# Designing a minibinder against a bacterial ArsR protein

The target, a bacterial ArsR regulatory protein, has the sequence: MTEQEQLRLNARAAVLKALAHPTRLWLLEQLQQQERCVCDLTDGVNADISTVSKHLSLLKQAGIISSRRDGKQIYYRLETPCLLNMFGCIETVLEKNARTHAALIKA

The starting design, a 67-residue minibinder, has the sequence: GEEELEDEFFNLMDDFWAVLGDEDEDEEFMEAFKTIRNKFLNGEGSAEEVVEQLRELLKKAEAAKAQ

A model of the two together, with the target as the first chain:
Amino acid sequence: MTEQEQLRLNARAAVLKALAHPTRLWLLEQLQQQERCVCDLTDGVNADISTVSKHLSLLKQAGIISSRRDGKQIYYRLETPCLLNMFGCIETVLEKNARTHAALIKA
Amino acid sequence: GEEELEDEFFNLMDDFWAVLGDEDEDEEFMEAFKTIRNKFLNGEGSAEEVVEQLRELLKKAEAAKAQ
Repeated sequence: MTEQEQLRLNARAAVLKALAHPTRLWLLEQLQQQERCVCDLTDGVNADISTVSKHLSLLKQAGIISSRRDGKQIYYRLETPCLLNMFGCIETVLEKNARTHAALIKA
Repeated sequence: GEEELEDEFFNLMDDFWAVLGDEDEDEEFMEAFKTIRNKFLNGEGSAEEVVEQLRELLKKAEAAKAQ
């Protein structure tokens, strides 16, 4: 593996690591349709506002979402909605796993 | 001005979370941030004081992570 290949793979892995949390996946689903402030997002999770603020900041640092300020409120927006197409692929994997498990039980 | 202090607050917030990272669940840091953010949103105290509190919290987080 070349040094250039390693750098590219590390960068790809960093984006994937930012996605790898149930709360962050849920936040991205909320941002899919419209930008939202942290207070609106916090109402939908069983976590305090510090925890939600942390997850949003980590997604922002990875470049997946951006923010804009309106006074003391921060609104977050999904920058790369095409990432949600990957979730469809993940669901296909989950469906295949469920069918494989069901087939093993019936055999 | 106040707009610049608000910009600085949010920049410090992002720096703070970058230092703590995904795996850090130190309850003292999480609670301290919550207190400072609530003061900022509610206008409690001066903006300069709240920004300095967050700057000091960031310094503490940096010192803790240097070990």

The site spans a helical face of the target, including Ile49, Ser50, Ser53, Lys54, Ser57 and Lys60, and a strand-and-loop region carrying Arg69, Lys72 and Ile74. The binder meets it with its first two helices and the loop between them. All structures and binding outcomes here are computed predictions, not measurements. Each variant is compared with the template, the best design up to that point, and edits always name binder residues.

## The helical face and its edges

If Trp17Gln is engineered into the starting design, the target is predicted to find it a far looser partner. In the template, Trp17 of the first helix lies against target Ser50, Ser53, Lys54 and Ser57. With glutamine, no reliable bound arrangement emerges. A small, flexible amide probably cannot replace the broad ring covering this surface, and the edit is discarded.

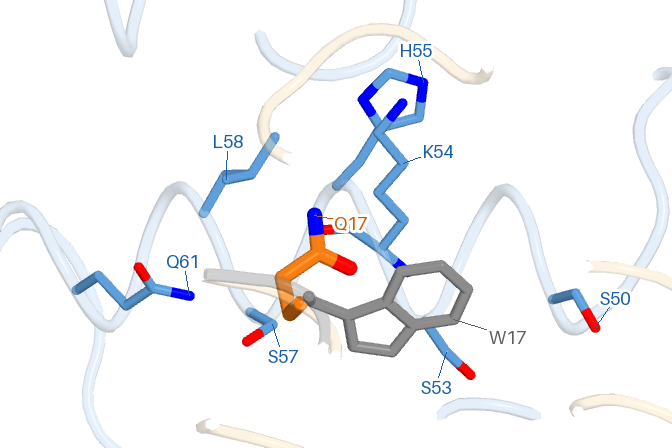
Trp17Gln laid onto the earlier design's pose near target Ser50, Ser53, Lys54 and Ser57, with the old side chain gray, the new one orange and target residues blue. Dashes in these pictures mark polar contacts in a single prediction; only those that persist from model to model count as bonds in the text.

As a result of Arg37Phe and Leu41Arg, both in the second helix, predicted affinity increases greatly. Arg37 rested on target Ile49 alone, whereas Phe37 covers Val38 as well. Leu41 only grazed target Lys72, while Arg41 reaches Cys39. A phenyl ring plausibly suits the nonpolar patch better than a charged group, although the two edits cannot be credited separately. This variant becomes the template.

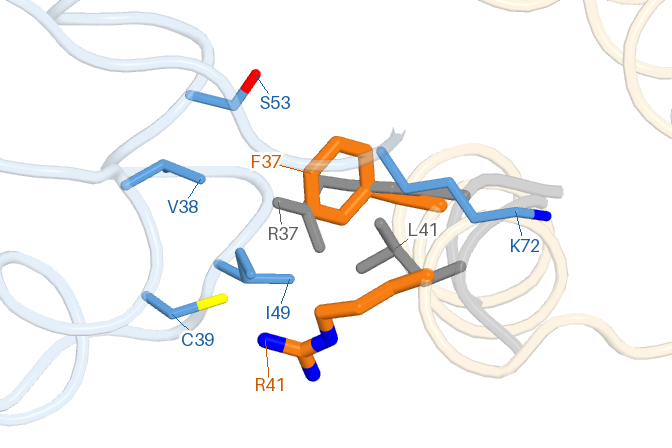
Arg37Phe and Leu41Arg with target Val38, Cys39, Ile49 and Lys72.

With Asn11Tyr and Gly21Phe, modelled binding weakens sharply. Asn11, in the first helix, hydrogen-bonds to target Arg69, but tyrosine finds no lasting contact. In the loop, Phe21 settles against target Leu58 and Gln61, where glycine made little contact, and binder Asp14 loses its hydrogen bond to target Ser57. The added packing may not repay the lost polar bonds or glycine's backbone freedom. Neither edit is kept.

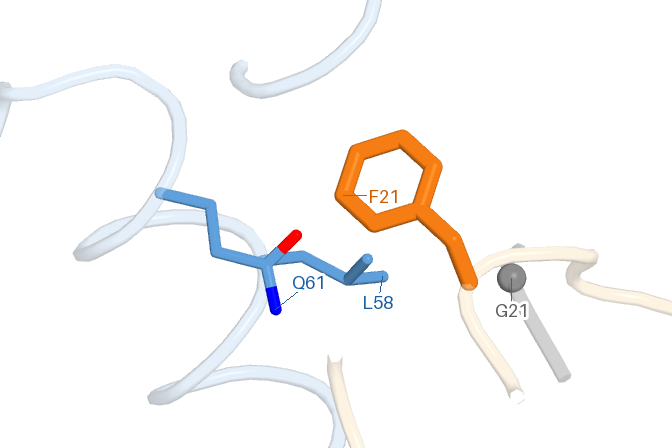
Gly21Phe beside target Leu58 and Gln61.

Introducing Asp14Thr, Phe37Trp and Phe40Tyr greatly lowers predicted affinity. Asp14, in the first helix, forms a salt bridge with target Lys60 and a hydrogen bond with Ser57, and neutral threonine makes neither. In the second helix, Trp37 retains target Val38 and Ile49 and adds Ile74, while Tyr40 meets target Lys72 as phenylalanine did. The lost carboxylate is the likeliest cause, though it is not isolated. The template stands.

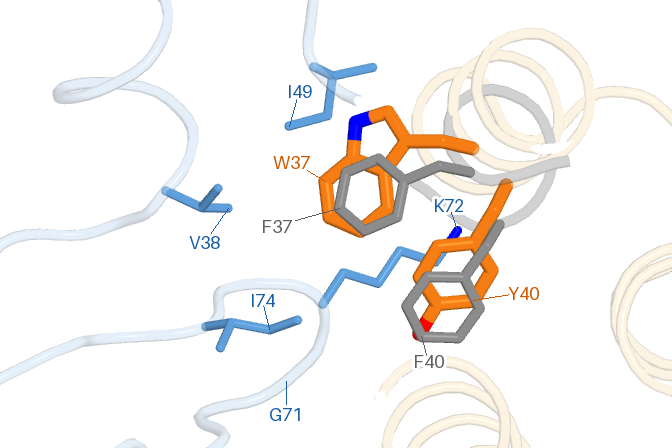
Phe37Trp and Phe40Tyr with target Val38, Ile49, Lys72 and Ile74.

If Glu23Asp and Lys34Ile are built in, the target is expected to find the binder a much looser partner. Shortening loop residue 23 removes a marginal contact with target Lys54. In the second helix, Ile34 lies against target Asp48, Ile49 and Ser50 but lacks the backbone-mediated hydrogen bond that joined Lys34 to Ser50. A branched hydrocarbon may sit poorly beside these polar groups. Both edits are dropped.

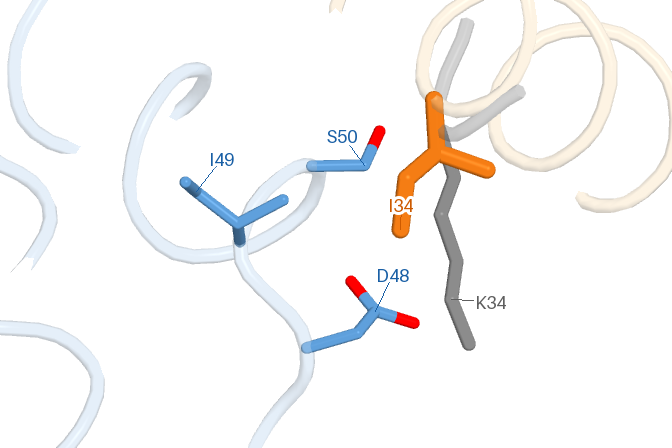
Lys34Ile next to target Asp48, Ile49 and Ser50.

## The basic residues around the strands

As a result of Asp7Glu, in the first helix, predicted affinity changes little. Asp7 engages target Arg69 through a salt bridge and a backbone hydrogen bond, which the longer glutamate gives up. Binder Asn11 also releases that arginine, but binder Glu6 now pairs with it. One acid seems able to stand in for another, and the template retains Asp7.

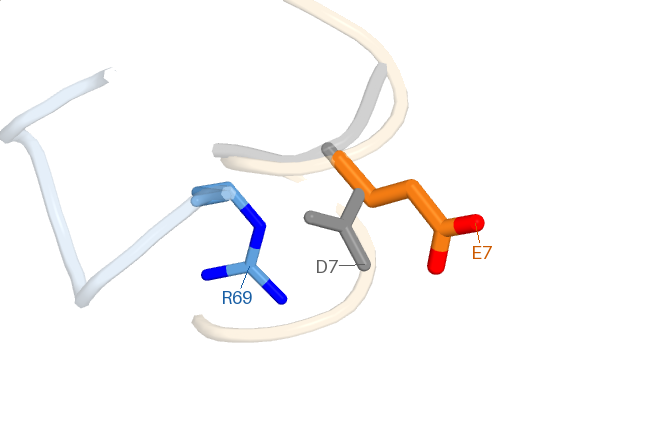
Asp7Glu beside target Arg69.

With Glu2Asp and Asp14Val, both in the first helix, computed binding weakens greatly. Residue 2 loses only a faint contact with target Lys72. Valine at 14 merely brushes target Ser57, Lys60 and Gln61, forming neither the hydrogen bond nor the salt bridge of aspartate. This echoes the Asp14Thr variant and strengthens the inference that the acid matters. The edits are set aside.

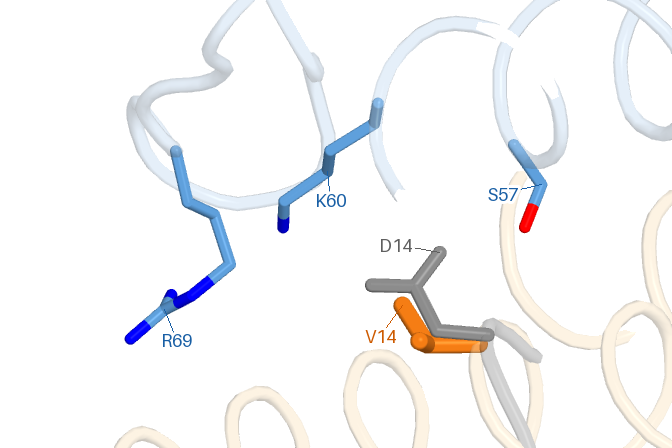
Asp14Val with target Ser57, Lys60 and Arg69.

Introducing Glu6Gln and Phe10His into the first helix lowers the binder's predicted affinity. Gln6 keeps target Gly71 and His10 keeps target Arg69 and Ile74, but both lose the contact their predecessors made with Lys72. Binder Phe40 also loses its backbone hydrogen bond to that lysine. Removing negative charge from this basic region, or loosening the hold on Lys72, could account for the decline. The template is unchanged.

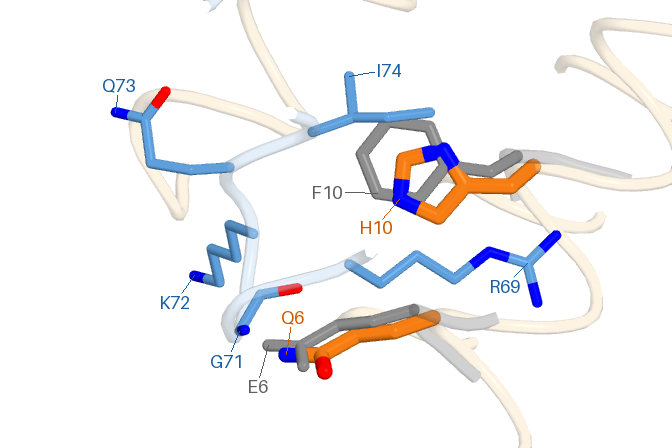
Glu6Gln and Phe10His with target Arg69, Gly71, Lys72 and Ile74.

If Ala47Thr is engineered into the binder, the target is predicted to find it a tighter partner. Ala47, in the third helix, has no persistent contact with the target, whereas threonine hydrogen-bonds to target Lys72. Since the edit comes alone, the gain belongs to it, probably because a small hydroxyl-bearing side chain gives the lysine another polar partner. Thr47 enters the template.

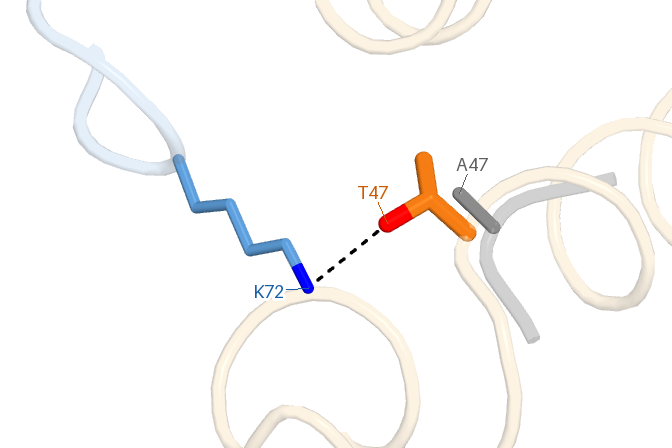
Ala47Thr beside target Lys72.

## The surface around target Ser50 and Ser53

As a result of Gly21Pro and Phe33Tyr, predicted affinity decreases steeply. Proline loses the loop glycine's slight contact with target Lys54 and Leu58. In the second helix, Phe33 rests on target Ser50 and Ser53; tyrosine keeps the former and hydrogen-bonds to the latter. Binder Trp17, however, loses its contacts with both serines. The hydroxyl may displace the tryptophan, or proline may distort the loop. Neither edit is retained.

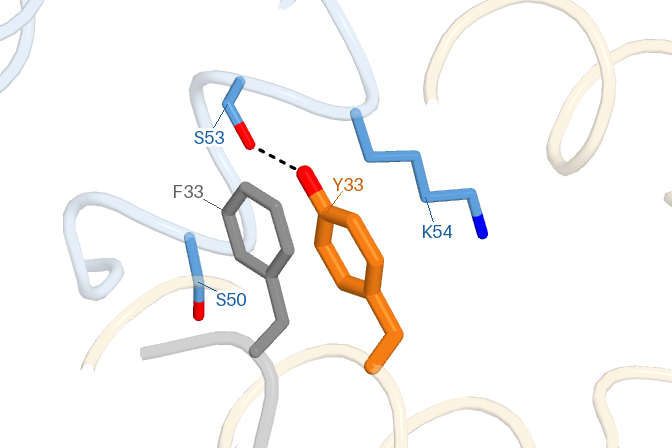
Phe33Tyr with target Ser50, Ser53 and Lys54.

With Met13Leu and Trp17Phe, modelled binding holds roughly steady. Residue 13, in the first helix, trades light contact with target Ser53, Ile74 and Tyr76 for equally light contact with Ser57. Phe17 still covers target Ser53, Lys54 and Ser57, though it no longer reaches Ser50 or hydrogen-bonds to Ser53. Unlike glutamine, it offers a flat aromatic face, which appears to suffice. The template stays as it is.

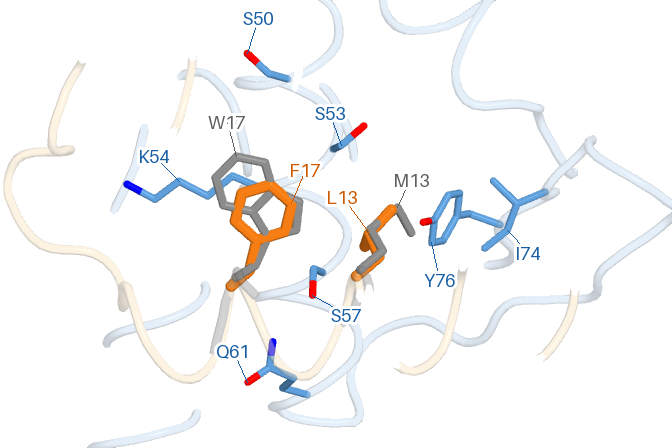
Met13Leu and Trp17Phe with target Ser53, Lys54, Ser57, Ile74 and Tyr76.

Introducing Met30Ile and Lys34Gln into the second helix markedly lowers expected affinity. Met30 lies across target Ser50 and Thr51 and has a backbone-mediated hydrogen bond to Ser50, which the shorter, branched isoleucine scarcely reaches. Gln34 hydrogen-bonds to target Ser50 but gives up lysine's contact with Ile49 and its positive charge near Asp48. Lost reach at 30, lost charge at 34, or both may be responsible. The pair is rejected.

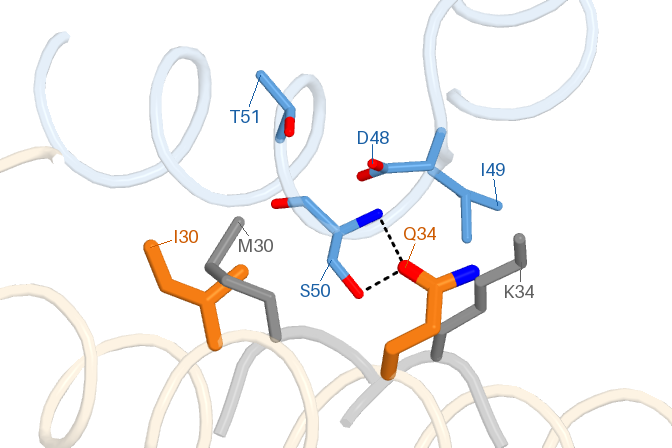
Met30Ile and Lys34Gln with target Asp48, Ile49, Ser50 and Thr51.

If Glu6Arg and Lys34Ile are engineered together, the target is predicted to find the binder a far looser partner. In the template, Glu6 adjoins target Gly71 and Lys72, and Lys34 engages target Ile49 and Ser50. The variant has no dependable docked structure, so contacts cannot explain the result. Arg6 might be repelled by the basic region, but Ile34 also appeared in an earlier, much weaker prediction. Neither is adopted.

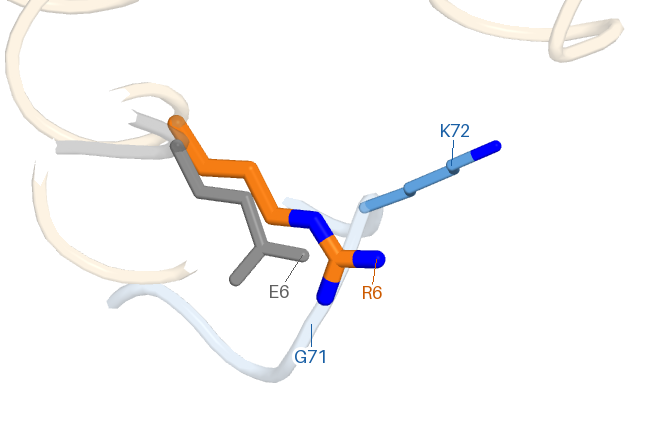
Glu6Arg near target Gly71 and Lys72.

As a result of Trp17Phe alone, computed affinity essentially holds. The ring again covers target Ser53, Lys54 and Ser57 while giving up Ser50 and the hydrogen bond to Ser53. Binder Met30 loses some contacts, and binder Lys34 gains a salt bridge to target Asp48. Aromatic coverage thus seems more important than the indole's hydrogen bond. With no gain, Trp17 remains.

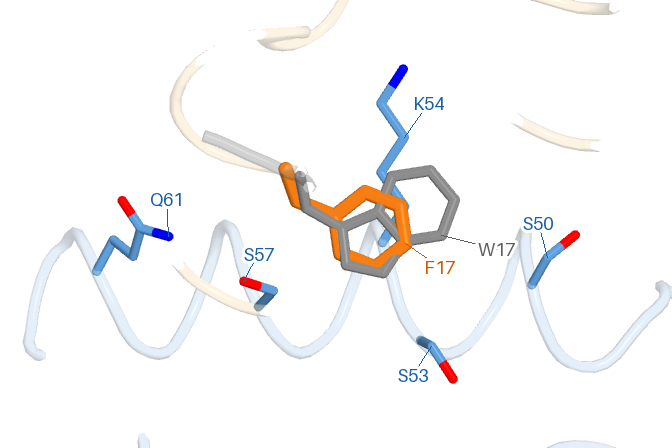
Trp17Phe against target Ser50, Ser53, Lys54 and Ser57.

With Lys34Arg, predicted binding holds about steady. Arginine preserves the backbone-mediated hydrogen bond to target Ser50 and exchanges contact with Ile49 for a salt bridge to Asp48. A long, basic side chain appears to suit this position, consistent with the poorer predictions for variants containing isoleucine or glutamine, although those carried other edits. The template keeps lysine.

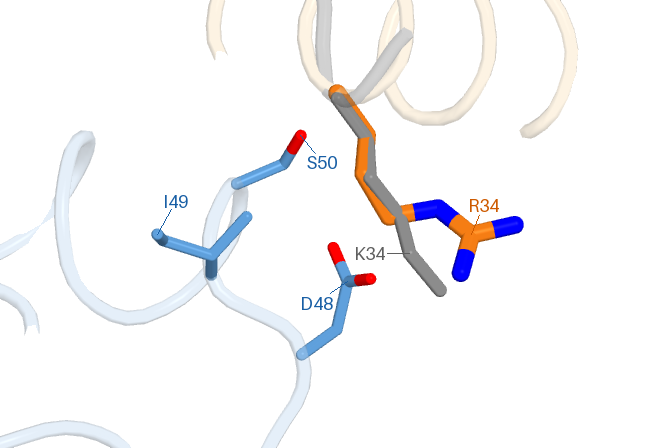
Lys34Arg with target Asp48, Ile49 and Ser50.

## The flanks of the site

Introducing Phe37Met keeps modelled affinity about where it was. Methionine stays on target Ile49 but loses phenylalanine's contact with Val38, and binder Trp17 loses its hydrogen bond to target Ser53. The patch apparently accepts a flexible nonpolar chain as well as a ring, so contact with Val38 seems dispensable. Phe37 stays in the template.

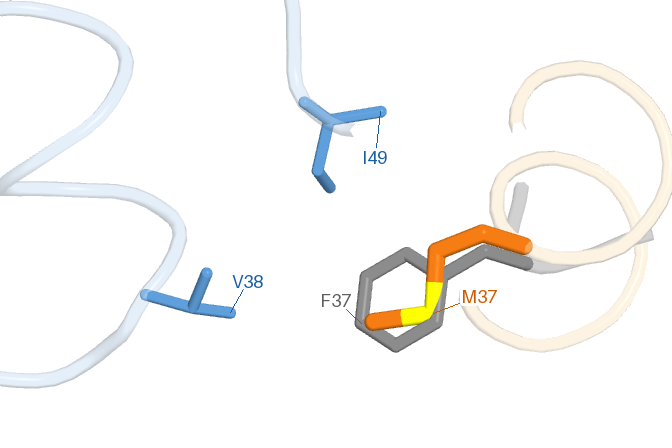
Phe37Met with target Val38 and Ile49.

If Phe10Glu, Glu25Asp and Gly43Ser are built in, the target is expected to find the binder a tighter partner. Phe10 lay against target Arg69, Lys72 and Ile74; glutamate keeps Ile74 and adds a salt bridge to Lys60 and a hydrogen bond to Ser67. Binder Glu6 also pairs with target Arg69. Of the loop residues, Asp25 loses a salt bridge to target Lys54, and Ser43, like glycine, only skims Lys72. Glu10 plausibly helps by complementing the positive surface, as a largely neutral histidine would not, but it is not tested alone. All three edits are carried forward.

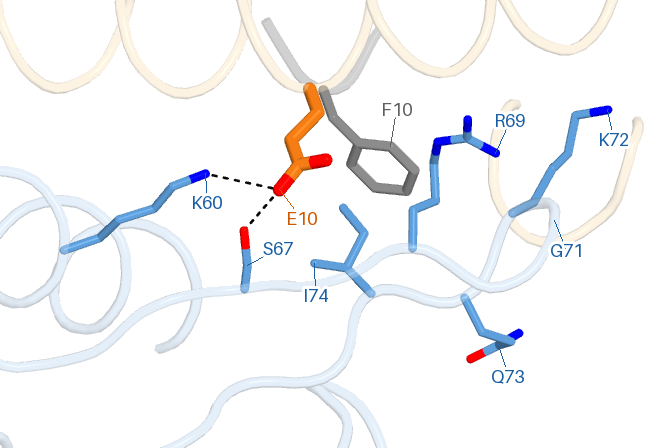
Phe10Glu with target Lys60, Ser67, Arg69 and Ile74.

## What the target wants from a binder

The best design overall combines Phe10Glu, Glu25Asp, Arg37Phe, Leu41Arg, Gly43Ser and Ala47Thr. Its interface is modelled with confidence, and it is predicted to bind far better than the starting design.

Its sequence is: GEEELEDEFENLMDDFWAVLGDEDDDEEFMEAFKTIFNKFRNSEGSTEEVVEQLRELLKKAEAAKAQ

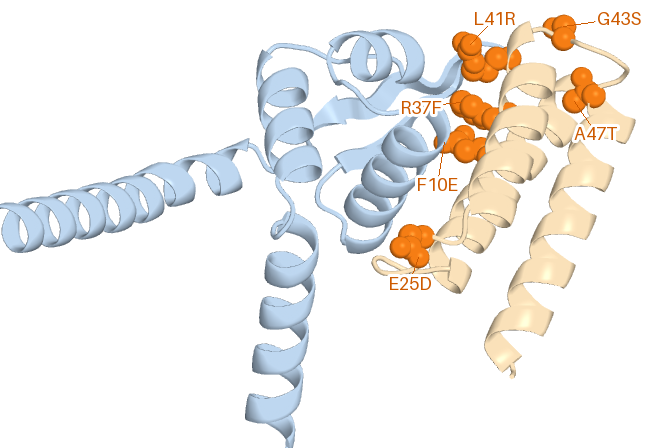
The whole final complex, with the target pale blue, the binder pale orange and side chains that differ from the start as orange spheres.

The predictions favor an acidic first helix facing the target's basic residues: binder Glu6 and Asp7 toward target Arg69, and Glu10 and Asp14 toward Lys60. Target Lys72 takes further partners, including a hydrogen bond from threonine at binder position 47. On the helical face, they favor an aromatic ring at binder position 17, either tryptophan or phenylalanine, supported by Met30 and Phe33 around target Ser50. Binder position 34 suits lysine or arginine near target Asp48, and position 37 suits phenylalanine or methionine on target Ile49, alongside binder Arg41 on target Cys39.

The clearest thing to avoid is a small polar replacement for the ring at 17, since glutamine alone brings a large predicted loss. Evidence from combined edits also argues against neutral residues at 14 or 34, loss or reversal of the charge at 6, and bulky or rigid replacements for Gly21. Throughout, a new contact is no guarantee of better predicted binding, particularly when existing ones are lost with it.